The target is a bacterial YCII-related domain-containing protein.

Target sequence: MFVISLTYRVPLDQVEQHFADHMAWVERHYAEGRFLASGRKVPRTGGVILAVGADREEIEAIVAEDPFVLAAVADVGITELQVTRTSPGLEALKG

Starting antibody Fv, with VH and VL each numbered sequentially: VH: QVQLVQSGAEVKKPGASVKVSCKAFGYTFTYYPMHWVRQAPGQGLEWVGWIIPRTGGTNYAQKFQGRVTMTRDTSISTAYMELSRLRSDDTAVYYCARQSRLEFRFAIWGQGTMVTVSS VL: DIQMTQSPSSVSASVGDRVTIACRASESNDKDLNWYQQRPGKAPQLLIYALSNLESGVPSRFSGSGSGTDFTLTINSLQPEDFATYYCQQRYSYPATFGGGTKLEIK

Co-folded model of the target and the binder:
């Protein structure tokens, strides 16, 4: 499992210019079953995506295609987590 | 070993088109963005654009918009750059360069393809 | 577009000299600045990425520094193989522009 952390490098109005393309990228990887959950950071300094079903090299390749990354408006941090325990109904996180 | 091998030199007349190929070896072609950079004789480096091999998505410098088309064939790990309506100031060496996944850097370059546009 | 201005356009130096090459960006962002070396008839080679990180296999006599709009490449104790043209590159925004180059010639 991977925790993908995006942190904005530029003012929010410049990030928002790429938001539609970014959301299309997000929705594509949800449809593929790669992304399980995502949301905005509080305060709104970026976003976080939870991903499964790939190795680190593939996750890095997917993130390199994010319109925010391609446009240089966000920095990326990727944490790999070996999930050993979940609440009932969240077994998809083992992964 | 990781390398990029480009197609051979081309001589074209003004108004023609040219298509340069860049074949990737030694790595997963679809995992890295591919860039194109040109260099006119005795001049500096000029960024042309990028292609995302997995999706075919592209981004072109405004100067080339409407004249450049970047494509790829993932089955043979090959990227292409086509430049149309050639003019004499398009005479240059054209390079492909692989970007690292999470860092903006071009560590791997093709050997270059000389394109000469002359009457 | 962000313009990159390199200075000097050429410099003559001797083996063993210390050389500093400057690059100025038209807009500030100090995260995505790279330096490349190009020998005559060869493709560019990456020296430094993200301001100051040496690419694998690059000798420690090369160093990069700077912030804001002003950046430098420094070559300590020049070697015969260092006589080449040097380019900076930015990706604060696309197009990812290069500087005009600095030709380093043997005196």
């Amino acid at each position: 499992m991977f925790v993908i952390s995006l942190t904005y490098r530029v003012p929010l109005d410049q990030v928002e210019q790429h938001f539609a393309d970014h959301m299309a990228w997000v929705e594509r990887h949800y449809a593929e079953g790669r992304f399980l959950a995502s949301g905005r950071k509080v305060p709104r300094t970026g976003g976080v995506i939870l991903a499964v079903g790939a190795d680190r090299e593939e996750i890095e390749a997917i993130v390199a295609e994010d319109p925010f990354v391609l446009a240089a408006v966000a920095d990326v941090g990727i944490t790999e987590l070996q999930v050993t325990r979940t609440s009932p109904g969240l077994e998809a996180l083992k992964g | 070993q990781v390398q990029l091998v480009q197609s051979g030199a081309e001589v074209k007349k003004p108004g023609a088109s040219v298509k340069v190929s860049c074949k990737a070896f030694g790595y997963t072609f679809t995992y890295y963005p591919m860039h194109w950079v040109r260099q006119a004789p005795g001049q500096g480096l000029e960024w042309v654009g990028w292609i995302i091999p997995r999706t075919g998505g592209t981004n072109y410098a405004q100067k080339f918009q409407g004249r450049v088309t970047m494509t790829r064939d993932t089955s043979i790990s090959t990227a292409y750059m086509e430049l149309s309506r050639l003019r004499s100031d398009d005479t240059a060496v054209y390079y492909c360069a692989r970007q690292s996944r999470l860092e903006f850097r071009f560590a791997i370059w093709g050997q270059g393809t000389m394109v000469t546009v002359s009457s | 577009d962000i313009q990159m201005t390199q200075s000097p356009s050429s410099v003559s130096a001797s083996v063993g000299d210390r050389v500093t090459i400057a690059c100025r960006a038209s807009e500030s962002n100090d995260k995505d600045l790279n330096w490349y070396q190009q020998r005559p008839g060869k493709a560019p080679q990456l020296l430094i990425y993200a301001l100051s990180n040496l690419e694998s296999g690059v000798p420690s006599r090369f160093s990069g520094s700077g912030s804001g709009t002003d950046f430098t490449l420094t070559i300590n104790s020049l070697q015969p193989e260092d006589f080449a043209t040097y380019y900076c590159q930015q990706r604060y925004s696309y197009p990812a522009t290069f500087g005009g180059g600095t030709k380093l010639e043997i005196k």

All structures and binding outcomes described here are computational predictions, and none has been measured.

As far as predicted binding goes, VH R101N with VL Y92I is detrimental relative to the starting design, which serves as the template. VH R101, in CDR-H3, forms salt bridges with E57 and E60 on a target helix and lies against E60, A61 and A64. The shorter, neutral asparagine still meets target E60 and A64 but loses the charge pairing, while VH Y32 picks up a hydrogen bond to target E57. VL position 92, in CDR-L3, only grazes the target with either side chain. The larger contact change makes VH R101N the likelier cause, though the pair cannot be separated. Neither mutation is kept.

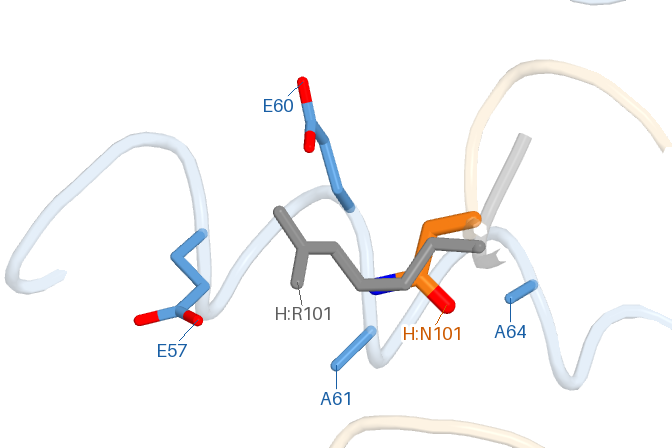
VH R101N near target E57, E60, A61 and A64, with the old side chain in gray, the new one in orange and target residues in blue. Each close-up shows one of several predicted models, with close polar atoms joined by dashes; the text goes by what most predictions agree on, which may be fewer bonds.

Checked in silico, VH R101K with VH L102E looks like a major downgrade. The mutant cannot be placed reliably on the target, so only the template's contacts offer clues. There, VH L102 in CDR-H3 rests against target E60 and the strand residue I78. A glutamate would bring negative charge next to both an acid and a hydrophobic side chain, which plausibly costs more than exchanging arginine for the similarly charged lysine. The template is unchanged.

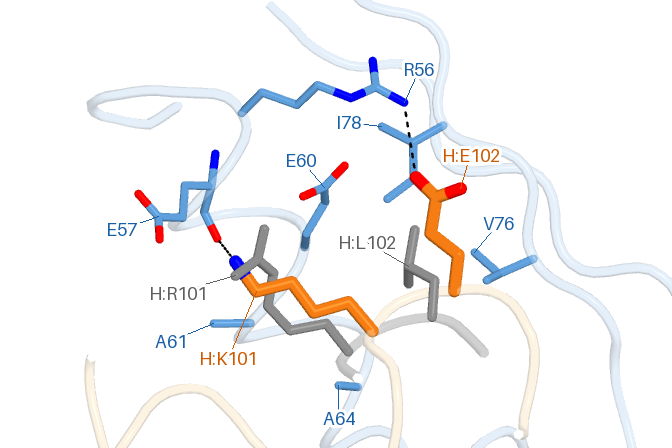
VH R101K and VH L102E with target R56, E57, E60, A61, A64, V76 and I78.

When you put VH G57K and VH R101A into the binder, predicted affinity holds. Alanine gives up the arginine's salt bridges and touches only target E60. In CDR-H2, the new lysine reaches target L70, where glycine made no lasting contact. VH Y32 also gains a hydrogen bond to target E57 and VH L102 meets target A64, while VL Y94 loses target L70. The VH R101 salt bridges are thus dispensable in this setting, perhaps because the new contacts compensate. With no net gain, the mutant is set aside.

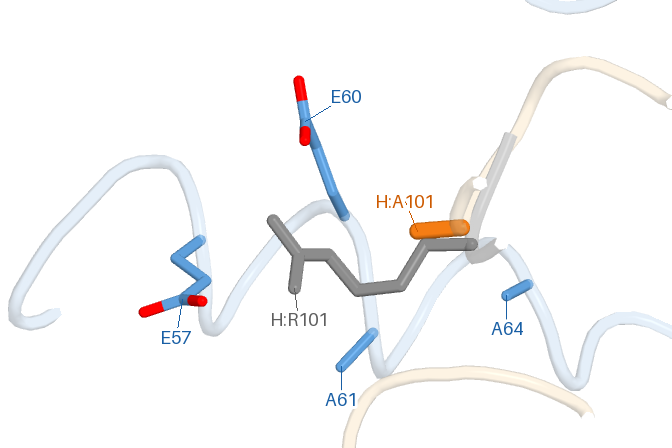
VH R101A beside target E57, E60, A61 and A64.

The mutant carrying VH W50L and VL R91N is predicted to bind far worse, and no dependable complex emerges. In the template, VH W50 in CDR-H2 lies against target L70, and VL R91 in CDR-L3 lies against target A72, close to the positive target R9. Removing that like-charge pairing might seem helpful, but both mutations also shrink side chains that touch the target. Lost packing at either site could explain the drop, and both original residues stay.

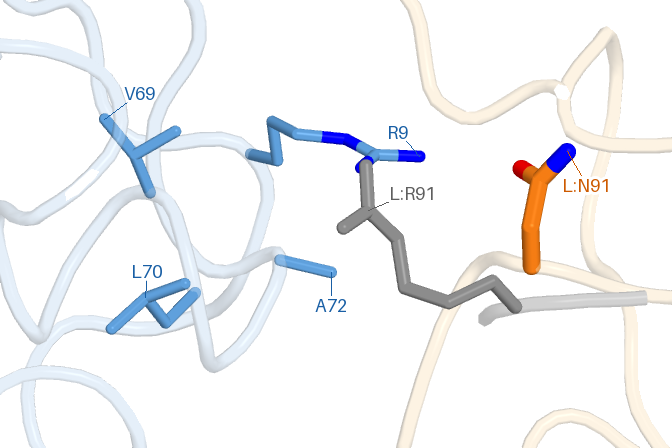
VL R91N laid onto the template's pose, with target R9, V69, L70 and A72.

With VH R54H and VH R101I, the binder is likely much poorer than the template. Its position on the target becomes uncertain. VH R54 in CDR-H2 normally forms a salt bridge with target E65, so this mutant strips arginines from both ends of an acidic stretch. Histidine is shorter and mostly uncharged, and isoleucine cannot pair with a carboxylate. Since an earlier mutant tolerates losing VH R101, suspicion falls on losing VH R54, on the branched isoleucine, or on the combination. Both mutations are dropped.

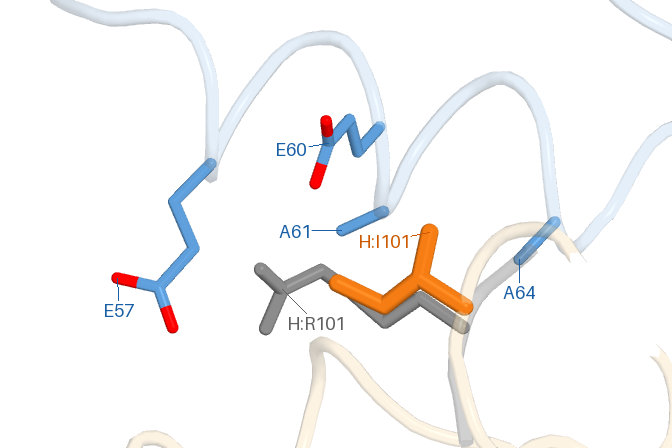
VH R101I with target E57, E60, A61 and A64.

VH Y32L appears strongly detrimental to modelled binding. This CDR-H1 tyrosine only brushes target E57, yet leucine leaves the binder without a credible bound arrangement. The direct contacts do not explain so large an effect; the aromatic ring may help support the neighbouring loops. The template keeps its tyrosine.

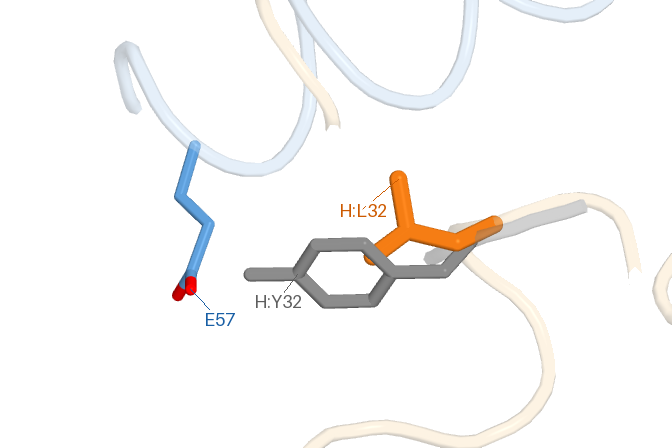
VH Y32L laid onto the template's pose, near target E57.

For predicted binding, VH P33I is beneficial. The CDR-H1 proline has no persistent contact with the target, whereas isoleucine lightly touches target A64 and L70. Meanwhile, VH I52 in CDR-H2 loses its packing against that same leucine. A larger nonpolar side chain may suit this hydrophobic patch, or removing proline may let the loop settle differently, but such light contacts cannot decide the matter. This mutant becomes the template.

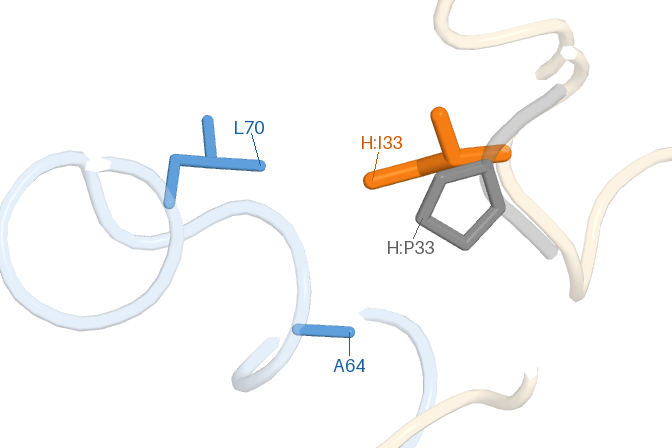
VH P33I next to target A64 and L70.

Checked computationally, VH A107G looks like a wash. Neither alanine nor glycine at this CDR-H3 position engages the target steadily, and the lost methyl group seems to matter little to the loop. The mutation is not carried forward.

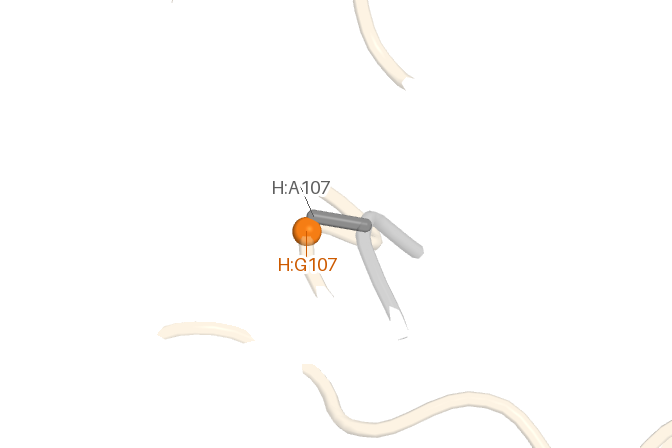
VH A107G, with no target residue close enough to draw.

When VL D32S and VL R91Y go into the binder, expected affinity falls sharply. No trustworthy placement remains. In the template, VL D32 in CDR-L1 forms a salt bridge with R9 on a target loop, while VL R91 hydrogen-bonds to the backbone of target V69 and rests against A72. Serine removes the negative charge, and tyrosine is unlikely to reproduce arginine's hydrogen-bond geometry. The aspartate may also be what makes the neighbouring binder and target arginines compatible. Either loss could be responsible, and the template stands.

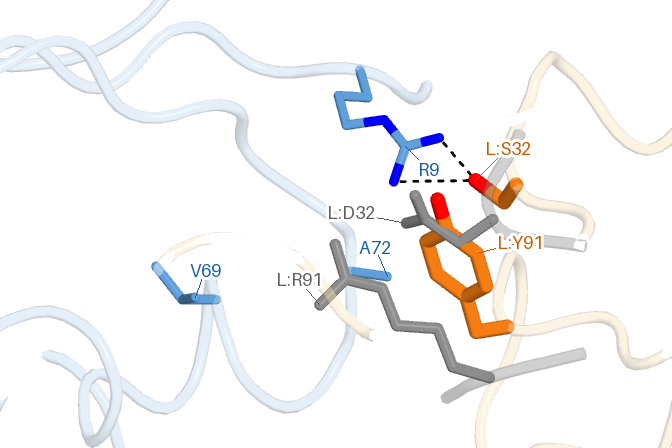
VL R91Y and VL D32S around target R9, V69 and A72.

The VH R54N plus VL R91M mutant binds far worse in the predictions, with no well-defined complex. Asparagine cannot replace the salt bridge from VH R54 to target E65. Methionine keeps much of the length of VL R91 but cannot donate its side-chain hydrogen bond to the target V69 backbone. Each arginine has now been replaced in several severely weakened mutants, which suggests that their polar tips matter, although neither has been changed alone. Both are retained.

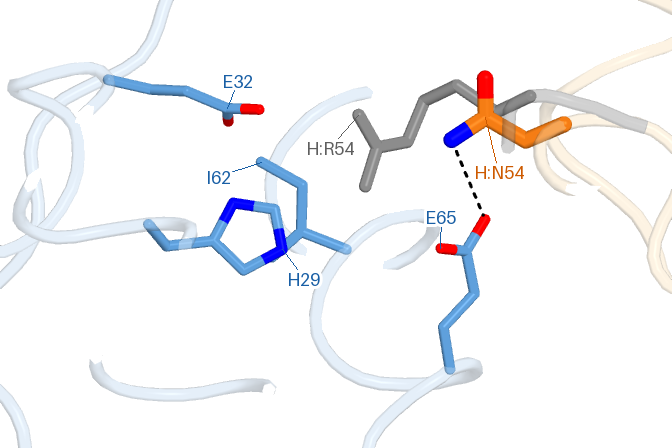
VH R54N with target H29, E32, I62 and E65.

VH L102H likely makes a much poorer binder than the template. The leucine sits against target E60, V63 and I78, and with histidine the binder no longer docks convincingly. Because this is a single mutation, the effect belongs to this position. A polar, rigid ring probably fits badly where an aliphatic side chain meets valine and isoleucine, a reading that also fits the earlier mutant containing VH L102E. Leucine stays.

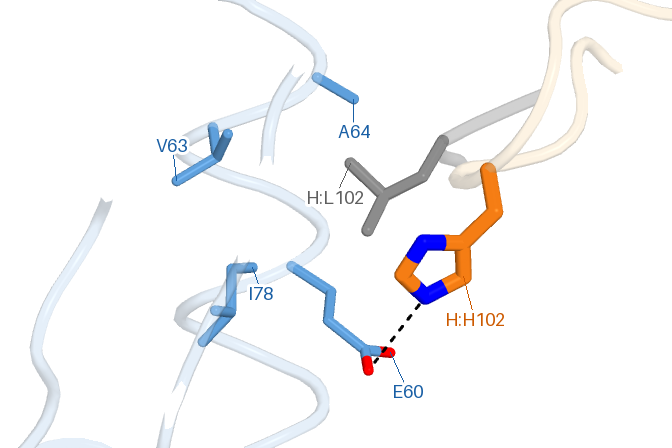
VH L102H among target E60, V63, A64 and I78.

VH G57E with VL A96S appears beneficial to computed binding. Neither position, in CDR-H2 and CDR-L3 respectively, holds a stable target contact before or after, so the contacts leave the gain unexplained. Replacing glycine restricts the backbone and serine adds a hydroxyl, either of which might adjust a loop. Both mutations join VH P33I in the template, with no way to divide the credit.

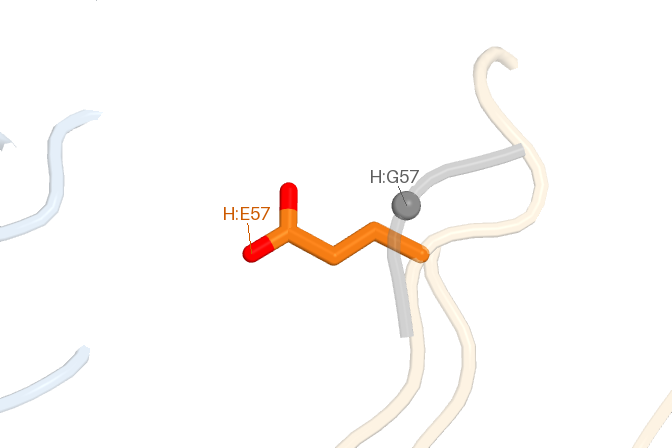
VH G57E, with no target residue near enough to be shown.

As far as modelled binding goes, VH A107G is neutral on this updated template as well. Again, neither residue makes a sustained contact with the target. The same result in two backgrounds suggests that this methyl group contributes little, and alanine is left in place.

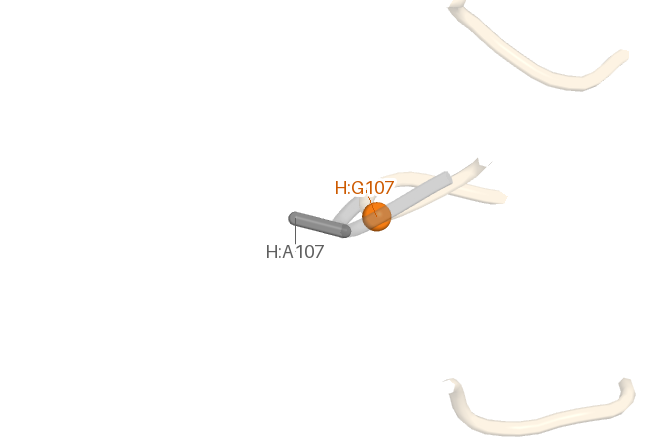
VH A107G, with no target residue within drawing distance.

Evaluated in silico, VH S100A with VL P95T looks like an upgrade. Neither the CDR-H3 position nor the CDR-L3 position contacts the target consistently, with old or new side chains. The visible change is at VL Y94, which gains a hydrogen bond and packing with target H18 and recovers packing against target A71, both helical residues. Replacing the adjacent proline may free the tyrosine to sit better, although VH S100A could also contribute. Both mutations enter the template.

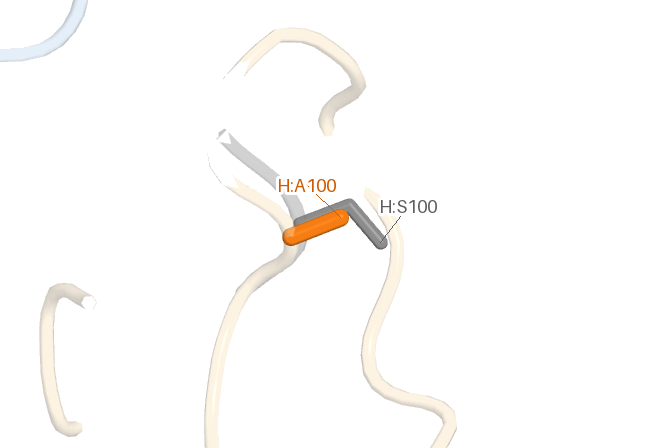
VH S100A, with no target residue close enough to appear.

When you put VH Y31F into the binder, predicted affinity is essentially unchanged. Phenylalanine at this CDR-H1 position lies against target E57, E58 and A61 just as tyrosine does. The ring therefore seems to supply the contact, with little help from the hydroxyl even beside acidic residues. The template keeps tyrosine.

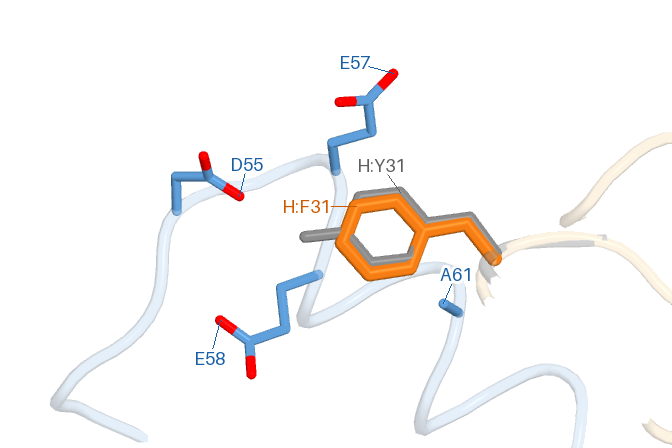
VH Y31F alongside target D55, E57, E58 and A61.

The VL Y92F mutant is expected to bind about as well as the template. This CDR-L3 position now has no regular contact with the target, and phenylalanine creates none, so removing the hydroxyl presumably takes nothing from the interface. The mutation is not adopted.

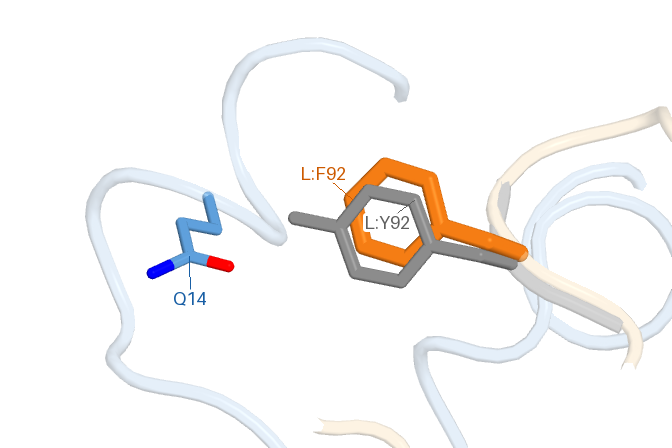
VL Y92F with target Q14.

With VH R101N and VL S93F, the binder is likely poorer than the template. VH R101 here forms a salt bridge with target E60 and lies along E57, E60 and A61. Asparagine touches target E60 and A64 without the charge pairing, and VH Y32 again hydrogen-bonds to target E57. In CDR-L3, VL S93 only skims target H18, L70, A71 and A72, whereas phenylalanine presses against A71 and V73. Both mutants containing VH R101N lose ground, which points toward the asparagine, though a cost from the bulky phenylalanine cannot be excluded. Neither mutation is kept.

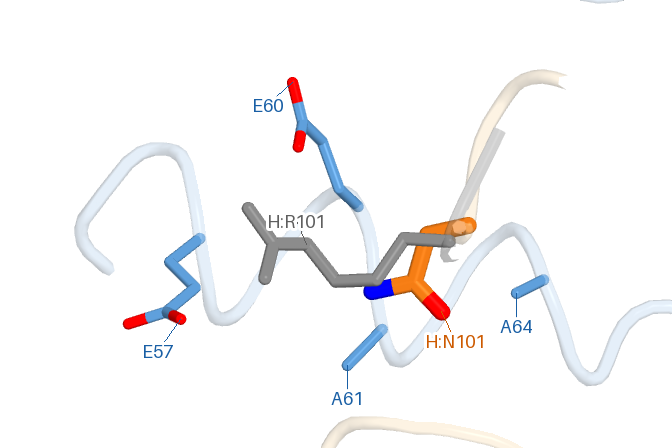
VH R101N facing target E57, E60, A61 and A64.

The best design overall carries VH P33I, G57E and S100A together with VL P95T and A96S. It is predicted to bind far better than the starting design, and its interface is modelled with confidence.

Final sequence: VH: QVQLVQSGAEVKKPGASVKVSCKAFGYTFTYYIMHWVRQAPGQGLEWVGWIIPRTGETNYAQKFQGRVTMTRDTSISTAYMELSRLRSDDTAVYYCARQARLEFRFAIWGQGTMVTVSS VL: DIQMTQSPSSVSASVGDRVTIACRASESNDKDLNWYQQRPGKAPQLLIYALSNLESGVPSRFSGSGSGTDFTLTINSLQPEDFATYYCQQRYSYTSTFGGGTKLEIK

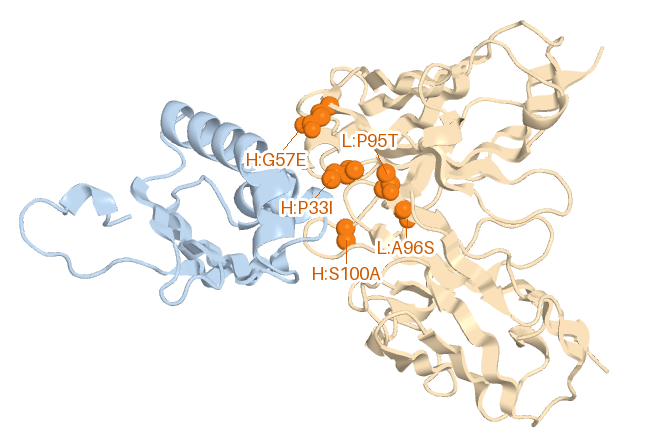
The whole final complex, with the target in pale blue, the binder in pale orange and the side chains that differ from the start as orange spheres.

Against this target, the predictions favor positive charge along the acidic helical surface and nonpolar side chains on the hydrophobic patches beside it. VH R54 pairs with target E65 and VH R101 with target E60, although alanine at VH 101 is tolerated alongside VH G57K. VH 102 favors leucine against target I78, VH W50 and I52 cover target L70 in the final complex, and VH 31 accepts either tyrosine or phenylalanine against target E57, E58 and A61.

In VL, the favored interface pairs D32 with target R9 and K31 with target D75, though that lysine is never varied. VL R91 donates a hydrogen bond to the target V69 backbone, and VL Y94 offers an aromatic, hydrogen-bonding side chain to the patch formed by target H18, L70 and A71.

The predictions disfavor polar or acidic replacements for VH L102 and leucine in place of VH Y32. On the weaker evidence of paired mutations, they also disfavor asparagine at VH 101 and the loss of VH W50, VH R54, VL D32 or VL R91. The predicted gains all come from loop positions with little or no direct contact: isoleucine at VH 33, glutamate at VH 57 with serine at VL 96, and alanine at VH 100 with threonine at VL 95. The favored approach is to preserve the main contact residues and adjust the loop positions around them.